Antibody mutations against a Pseudomonas DUF3892 protein

The starting design is an antibody Fv that sits against a DUF3892 domain-containing protein from Pseudomonas, using CDR-H3, CDR-L1, CDR-L2 and nearby light-chain framework.

Target: MADVAVTCVTKPNVNSAHEHITHLGNPTAGWKWTREQVIQSIDAKSNTFYVQDPASGKKAYIGVVRENGKAAYLRTYADGQWNNNLLSLNQCPLG

Starting design: VH: QVQLVQSGAEVKKPGASVKVSCKASGYTFTDYRMHWVRQAPGQGLEWIGYIKLKKGKTYYNQKFKNRVTMTRDTSTSTAYMELSRLRSEDTAVYYCARLPSPFIDDDNLRDIWGQGTTLTVSS VL: DIQMTQSPSSLSASVGDRVTITCKASQSESSEGPIIYNWYQQKPGKAPKLLIYAYFTLASGVPSRFSGSGSGTDFTLTISPVQAEDFATYYCQQMRGGLATFGAGTKLELK

Predicted structure:
């Protein structure tokens, strides 16, 4: 199981909520996946994914949010609480 | 149409070198990696390495790293693999391939393989 | 170095059967990107072709009688129902950071 750093997301605009993130990636490491691929990988326990806080160096791990009546989506999680570290990432490169 | 076309069969003696070519068509050559995979008679698939076609950076299976050189010519969309100091155990079919990449979503579901190049190494 | 243990090495089946092929990867300690587990089919005299990407996802043009499952380093290819054209050798593969490792192969023979 790899522990994989995420450094970019794809969303329609800067104000988009977590439900609208469609891709996660790390261009420096050479990967970009759909959220469905990331969800599938988390569920299968093949990889873990995190966002690293550049100031503290701490990792916020990405979990799958499942709510009745909604499609599953991804969000960072630390100290028992969901947080917004994914929303602060740069847009993934096109392609 | 997308395809990879390889150079023809080779017969070599032990100690010689071989250089196999792989010409790509139907897609943007430099956007992808090119892998090389071999298969000895009656045996399974063995990964040799890959080259990043834009800049030419190479990554080799440790088993081959002292004997293999991968290059490319972007002007002709052609990748090359050279294997030196050949032994009888190098007798195999050699494939070039565009394998699935975690970087390009839709293309991750479509691999492209060359037809294979047979190498026979015999005294 | 990653070891891929694929089983069985061969099996025989009749058209209409359900067959299962398994693969286990040795543990990988690190990767810059996600670790990916795939399945390939190879017919005699032909190049291999991708069947399953990342445990579960069918490659383009692959019929739905092929399916994949997996958790952690253990993963499985299932063919149900087996058809005459499924006579082939099947290989599992790990990819990590573009590096690839294949299993030894499973030959499926029709009875």

Residues are numbered sequentially along each chain. Heavy-chain Pro102 and Phe103 lie along the target stretch from Gly30 to Lys32. Light-chain Pro34 rests on target Trp31 and Trp33, light-chain Ile35 on target Ala2, and light-chain Phe56 on the target helix at Gln40 and Ala44. Every statement about binding is inferred from computed structures, and nothing here is measured.

1. Q: How does heavy-chain F103H + light-chain F56T compare with the start? A: The pair is predicted to be tolerated, without gain, so the start remains the current lead. Both positions trade aromatic packing for a hydrogen bond: heavy-chain His103 to the backbone of target Gly95, and light-chain Thr56 to target Gln40. The polar contacts may offset the lost packing.

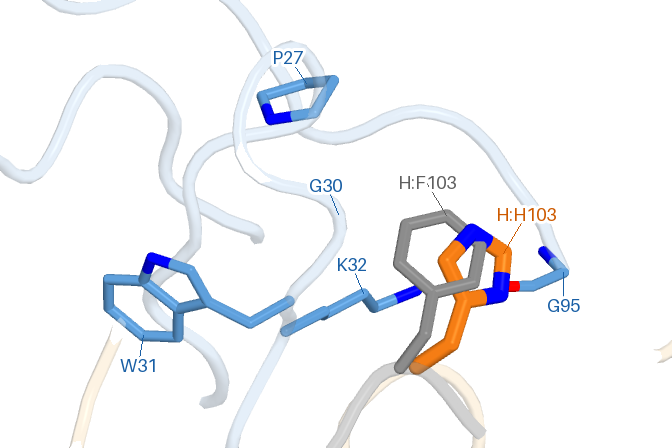
Heavy-chain F103H is shown with the old side chain in gray, the new in orange, and target residues including Trp31 and Gly95 in blue. The close-ups each come from a single predicted structure, whose polar contacts are dashed; the text counts only contacts that most of the models share.

2. Q: What does light-chain S28V+P34H do? A: It comes out far behind in the prediction. In the current lead, light-chain Ser28 only grazes target Met1, while light-chain Pro34 lies against target Trp31 and Trp33. The variant cannot be placed reliably. Losing the proline is a plausible cause, but the mutations are not separated here.

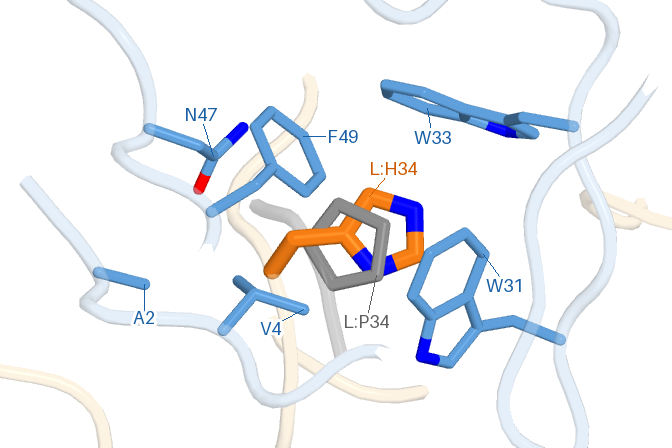
Light-chain P34H is shown with target Trp31, Trp33 and Phe49.

3. Q: How does light-chain F56I fare? A: The calculation strongly disfavors it. Isoleucine keeps the contact with target Gln40 but gives up target Ala44, and light-chain Ser71 loses its hydrogen bond to that alanine's backbone. Threonine also lacks the alanine contact in variant 1, so a local shift with no compensating hydrogen bond may be the problem.

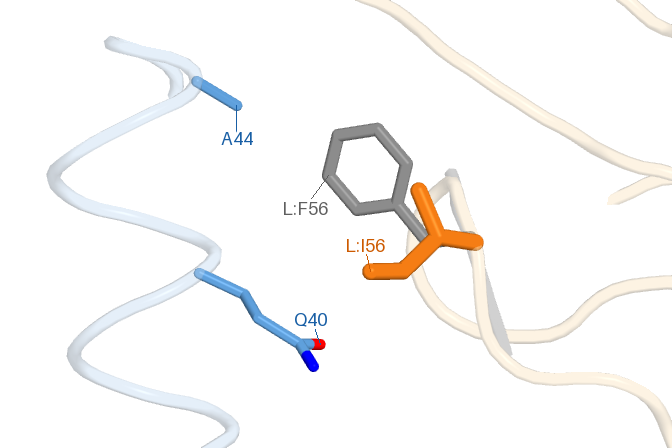
Light-chain F56I is shown with target Gln40 and Ala44.

4. Q: What follows from heavy-chain F103S+D105F? A: The prediction is about level, and the current lead stays. Heavy-chain Ser103 only brushes target Gly30, Trp31 and Lys32, which phenylalanine covers. Heavy-chain position 105 exchanges a faint contact with target Lys32 for packing against target Gly95. A loss and a gain may cancel, or both may be minor.

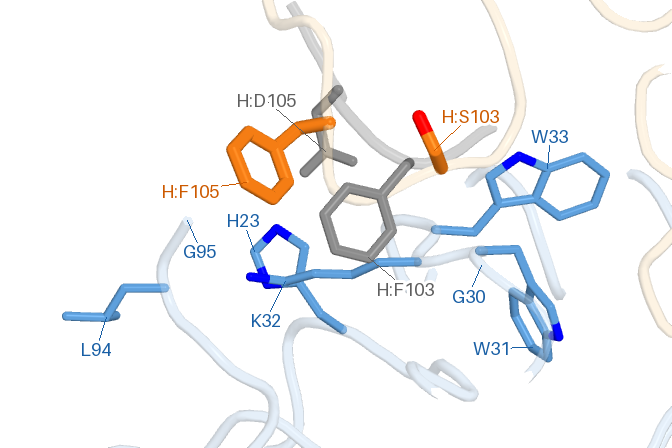
Heavy-chain F103S+D105F is shown with target Gly30, Trp31, Lys32 and Gly95.

5. Q: What is the effect of light-chain S28W+G33F? A: It is predicted to be very damaging. Light-chain Trp28, like the serine, hardly reaches target Met1. Light-chain Phe33 leans on target Ala29, replacing glycine's slight contacts with target Ala2, Val4 and Trp31, and light-chain Ser71 again loses its hydrogen bond. The added bulk may shift the light chain, though neither mutation can be blamed alone.

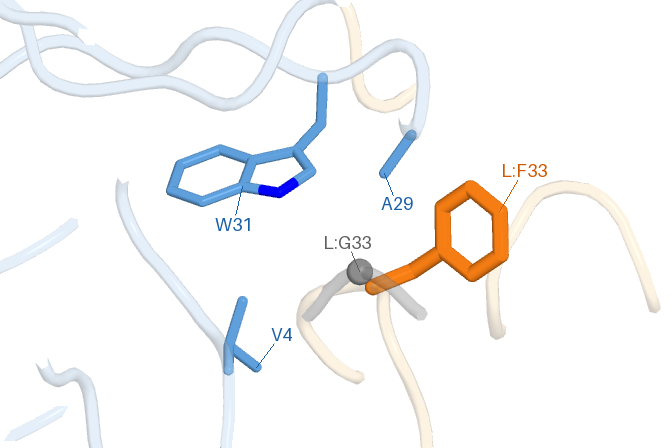
Light-chain G33F is shown with target Val4, Ala29 and Trp31.

6. Q: Where does light-chain E32F+F56N stand? A: The calculation has no clear preference, and neither mutation is kept. Light-chain Phe32 settles against target Ala29, which glutamate only skims. Light-chain Asn56 replaces aromatic packing with a hydrogen bond to target Gln40, again suggesting that a small polar side chain can stand in for the ring.

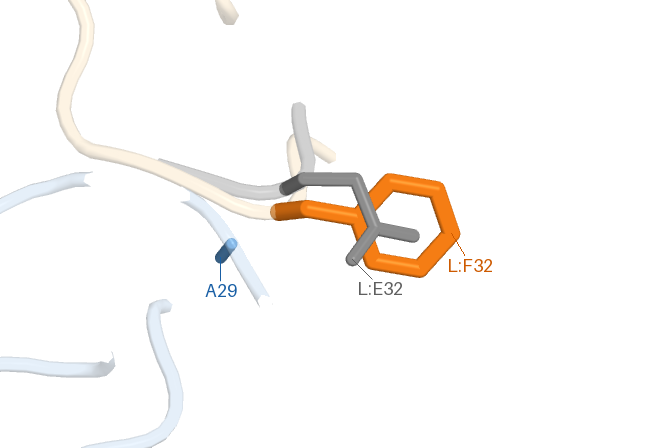
Light-chain E32F is shown with target Ala29.

7. Q: What happens with light-chain E32T? A: It comes out ahead in the prediction and becomes the current lead. Glutamate lightly touches target Ala29 and Trp31; threonine adds equally light contacts with target Val4 and Asn26. Heavy-chain Ile104 also gains packing against target Gln37. A short, uncharged side chain may sit more easily beside this largely nonpolar patch.

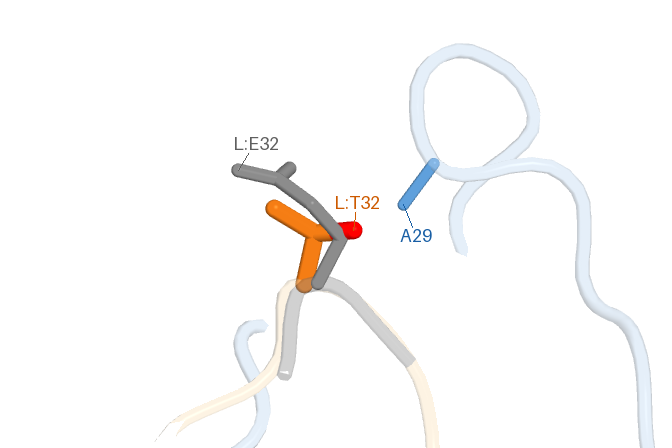
Light-chain E32T is shown with target Ala29.

8. Q: How does light-chain I35N compare with the current lead? A: By the model, it is much less likely to bind. The backbone hydrogen bond to target Asn47 survives, but packing against target Ala2 goes, and heavy-chain Ile104 leaves target Thr34. Gains elsewhere, including a salt bridge from heavy-chain Asp105 to target Lys32, do not compensate. Light-chain position 35 appears to need a nonpolar side chain.

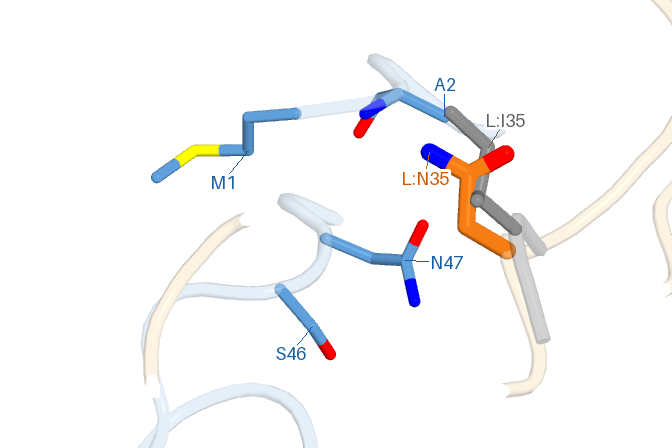
Light-chain I35N is shown with target Ala2 and Asn47.

9. Q: What does light-chain P34W do? A: It is expected to hurt badly. In the current lead, proline nestles among target Trp31, Trp33 and Phe49; with tryptophan, no dependable arrangement of the complex emerges. The larger ring may not fit this aromatic cluster, or the loop may need proline's constrained backbone.

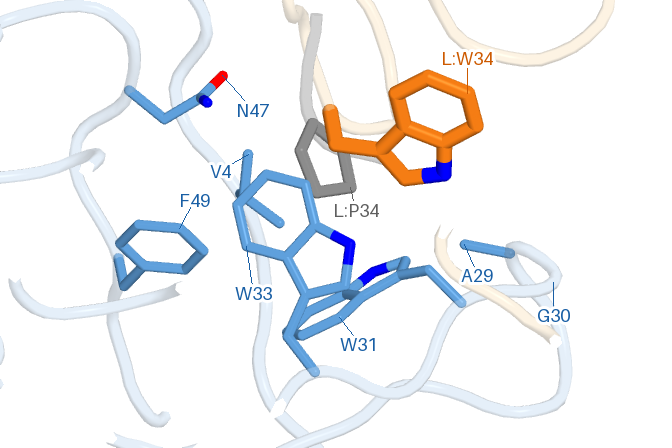
Light-chain P34W is shown with target Trp31, Trp33 and Phe49.

10. Q: How does light-chain S31P fare? A: It falls behind in the prediction. Serine makes glancing contact with target Ala2 and Asp3, whereas proline has no consistent contact, although light-chain Pro34 gains packing against target Val4. These small changes explain little; the new proline may restrict the loop unfavorably.

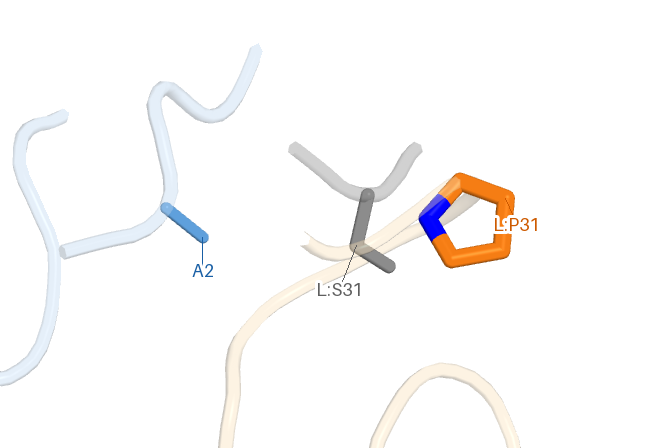
Light-chain S31P is shown with target Ala2.

11. Q: What is the effect of heavy-chain F103I? A: It is predicted to be tolerated, leaving the current lead in place. Isoleucine still covers target Gly30 and Trp31 but no longer target Lys32, and heavy-chain Ile104 loses target Thr34. An aliphatic side chain seems to serve about as well as the phenyl ring.

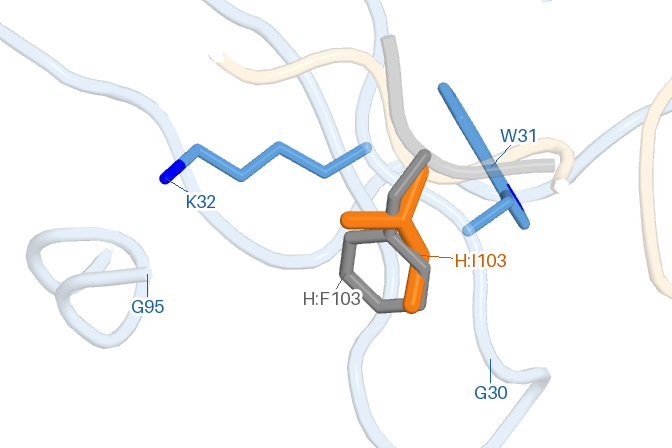
Heavy-chain F103I is shown with target Gly30, Trp31 and Lys32.

12. Q: What follows from light-chain I35L? A: It is disfavored by the calculation. Leucine retains the packing against target Ala2 and the backbone hydrogen bond to target Asn47, and adds target Met1. The contacts do not explain the decline, though isoleucine's branching close to the backbone may suit the loop better.

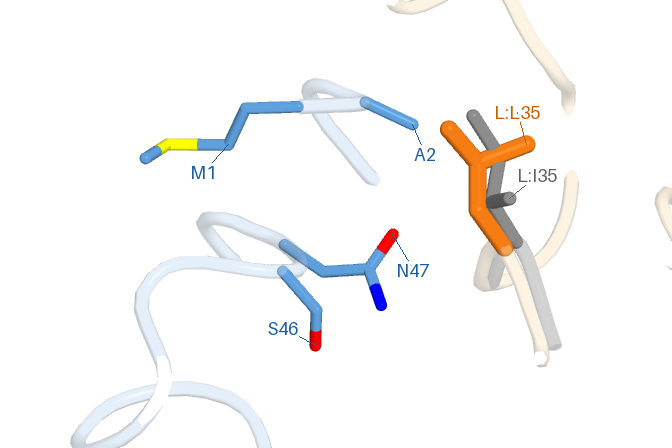
Light-chain I35L is shown with target Met1, Ala2 and Asn47.

13. Q: Where does heavy-chain F103W stand? A: It is predicted to be advantageous and joins light-chain E32T in the current lead. Tryptophan keeps target Gly30, Trp31 and Lys32 and extends to target Pro27 and Pro93. Proline rings pair well with aromatic faces, so the broader indole plausibly outweighs the contacts that heavy-chain Ile104 loses with target Thr34 and Gln37.

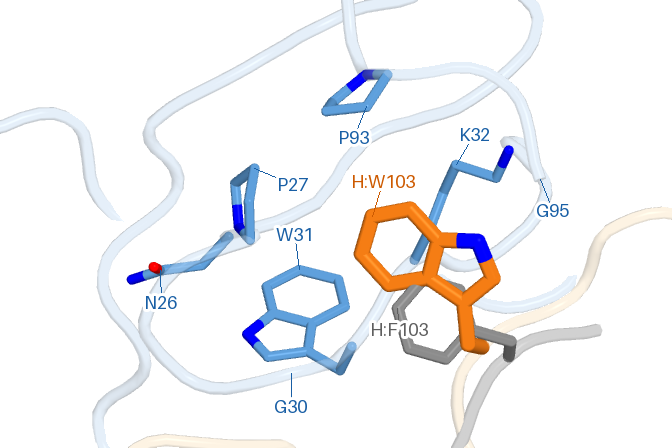
Heavy-chain F103W is shown with target Pro27, Trp31 and Pro93.

14. Q: What happens with heavy-chain W103Y + light-chain S31F? A: The prediction puts it far behind. Heavy-chain Tyr103 picks up target Gly95 but loses target Pro27 and Pro93. Light-chain Phe31, like serine, only grazes target Ala2 and Asp3, while light-chain Pro34 gains target Val4. The lost proline contacts, the bulk in CDR-L1, or both could be responsible.

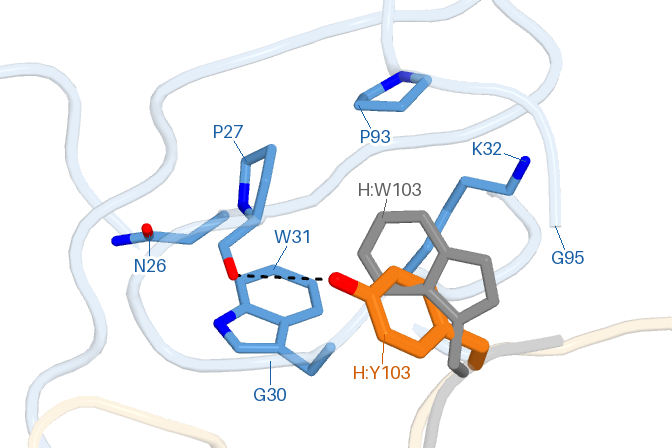
Heavy-chain W103Y is shown with target Pro27, Trp31, Pro93 and Gly95.

15. Q: How does light-chain F56A+T57F fare? A: The calculation favors it, and both mutations enter the current lead. Light-chain Ala56 gives up target Ala44 and keeps only slight contact with target Gln40. Light-chain Phe57 lies across target Glu36, Gln37 and Gln40, where threonine scarcely reaches the last. Moving the ring may let it cover more of these side chains' nonpolar stems, but the credit belongs to the pair.

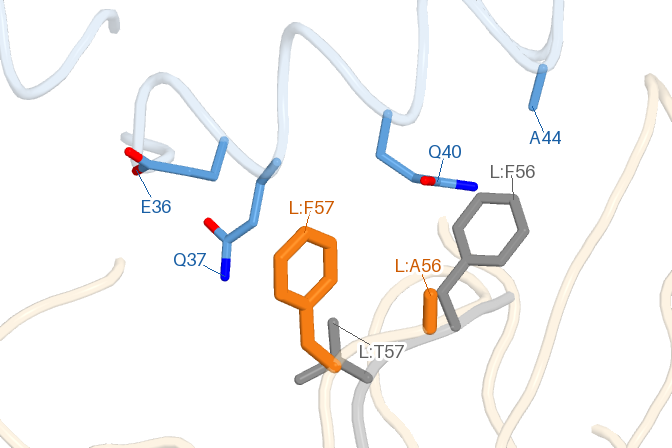
Light-chain F56A+T57F is shown with target Glu36, Gln37, Gln40 and Ala44.

16. Q: What does light-chain P34G do? A: It is predicted to be severely damaging and is not kept. Glycine removes the ring that meets target Trp31, Trp33 and Phe49, and the variant's placement becomes uncertain. Since small and large replacements fare alike, crowding alone is an unlikely explanation; proline's shape and rigidity probably matter.

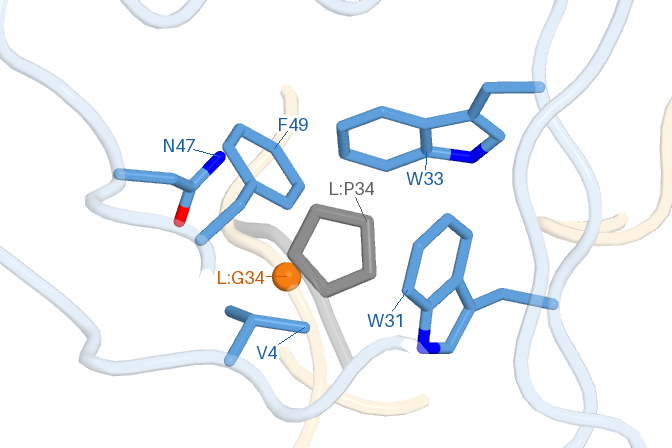
Light-chain P34G is shown with target Trp31, Trp33 and Phe49.

The best design overall carries heavy-chain F103W and light-chain E32T+F56A+T57F. It comes out far ahead of the start in the prediction, with a confidently modelled interface.

Final design: VH: QVQLVQSGAEVKKPGASVKVSCKASGYTFTDYRMHWVRQAPGQGLEWIGYIKLKKGKTYYNQKFKNRVTMTRDTSTSTAYMELSRLRSEDTAVYYCARLPSPWIDDDNLRDIWGQGTTLTVSS VL: DIQMTQSPSSLSASVGDRVTITCKASQSESSTGPIIYNWYQQKPGKAPKLLIYAYAFLASGVPSRFSGSGSGTDFTLTISPVQAEDFATYYCQQMRGGLATFGAGTKLELK

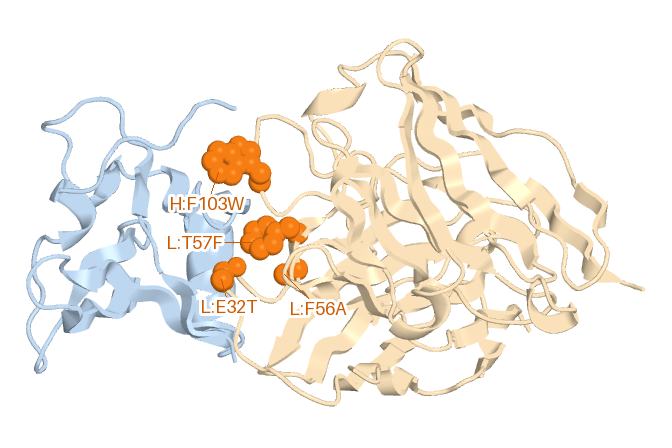
The whole final complex is shown with the target in pale blue, the binder in pale orange, and side chains that differ from the start as orange spheres.

The predictions favor a binder built around target Trp31, Trp33 and Phe49, with proline at light-chain 34, supported by light-chain Ile36, Tyr53 and Ala54 at target Trp33. At light-chain 35, beside target Ala2, isoleucine is preferred to leucine and especially asparagine. In the final model, backbone hydrogen bonds join heavy-chain Pro102 and Ile104 to target Lys32, and light-chain Gly72 to target Ala44, while heavy-chain Asp105 forms a salt bridge with that lysine.

Around this core, the calculations favor tryptophan at heavy-chain 103, broad enough to reach target Pro27 and Pro93, and small, neutral threonine at light-chain 32. Against the target helix, they favor phenylalanine at light-chain 57 paired with alanine at 56. On the light chain, they argue against replacing Pro34, placing proline at 31 or isoleucine at 56, and putting bulky aromatics at 28 and 33 together.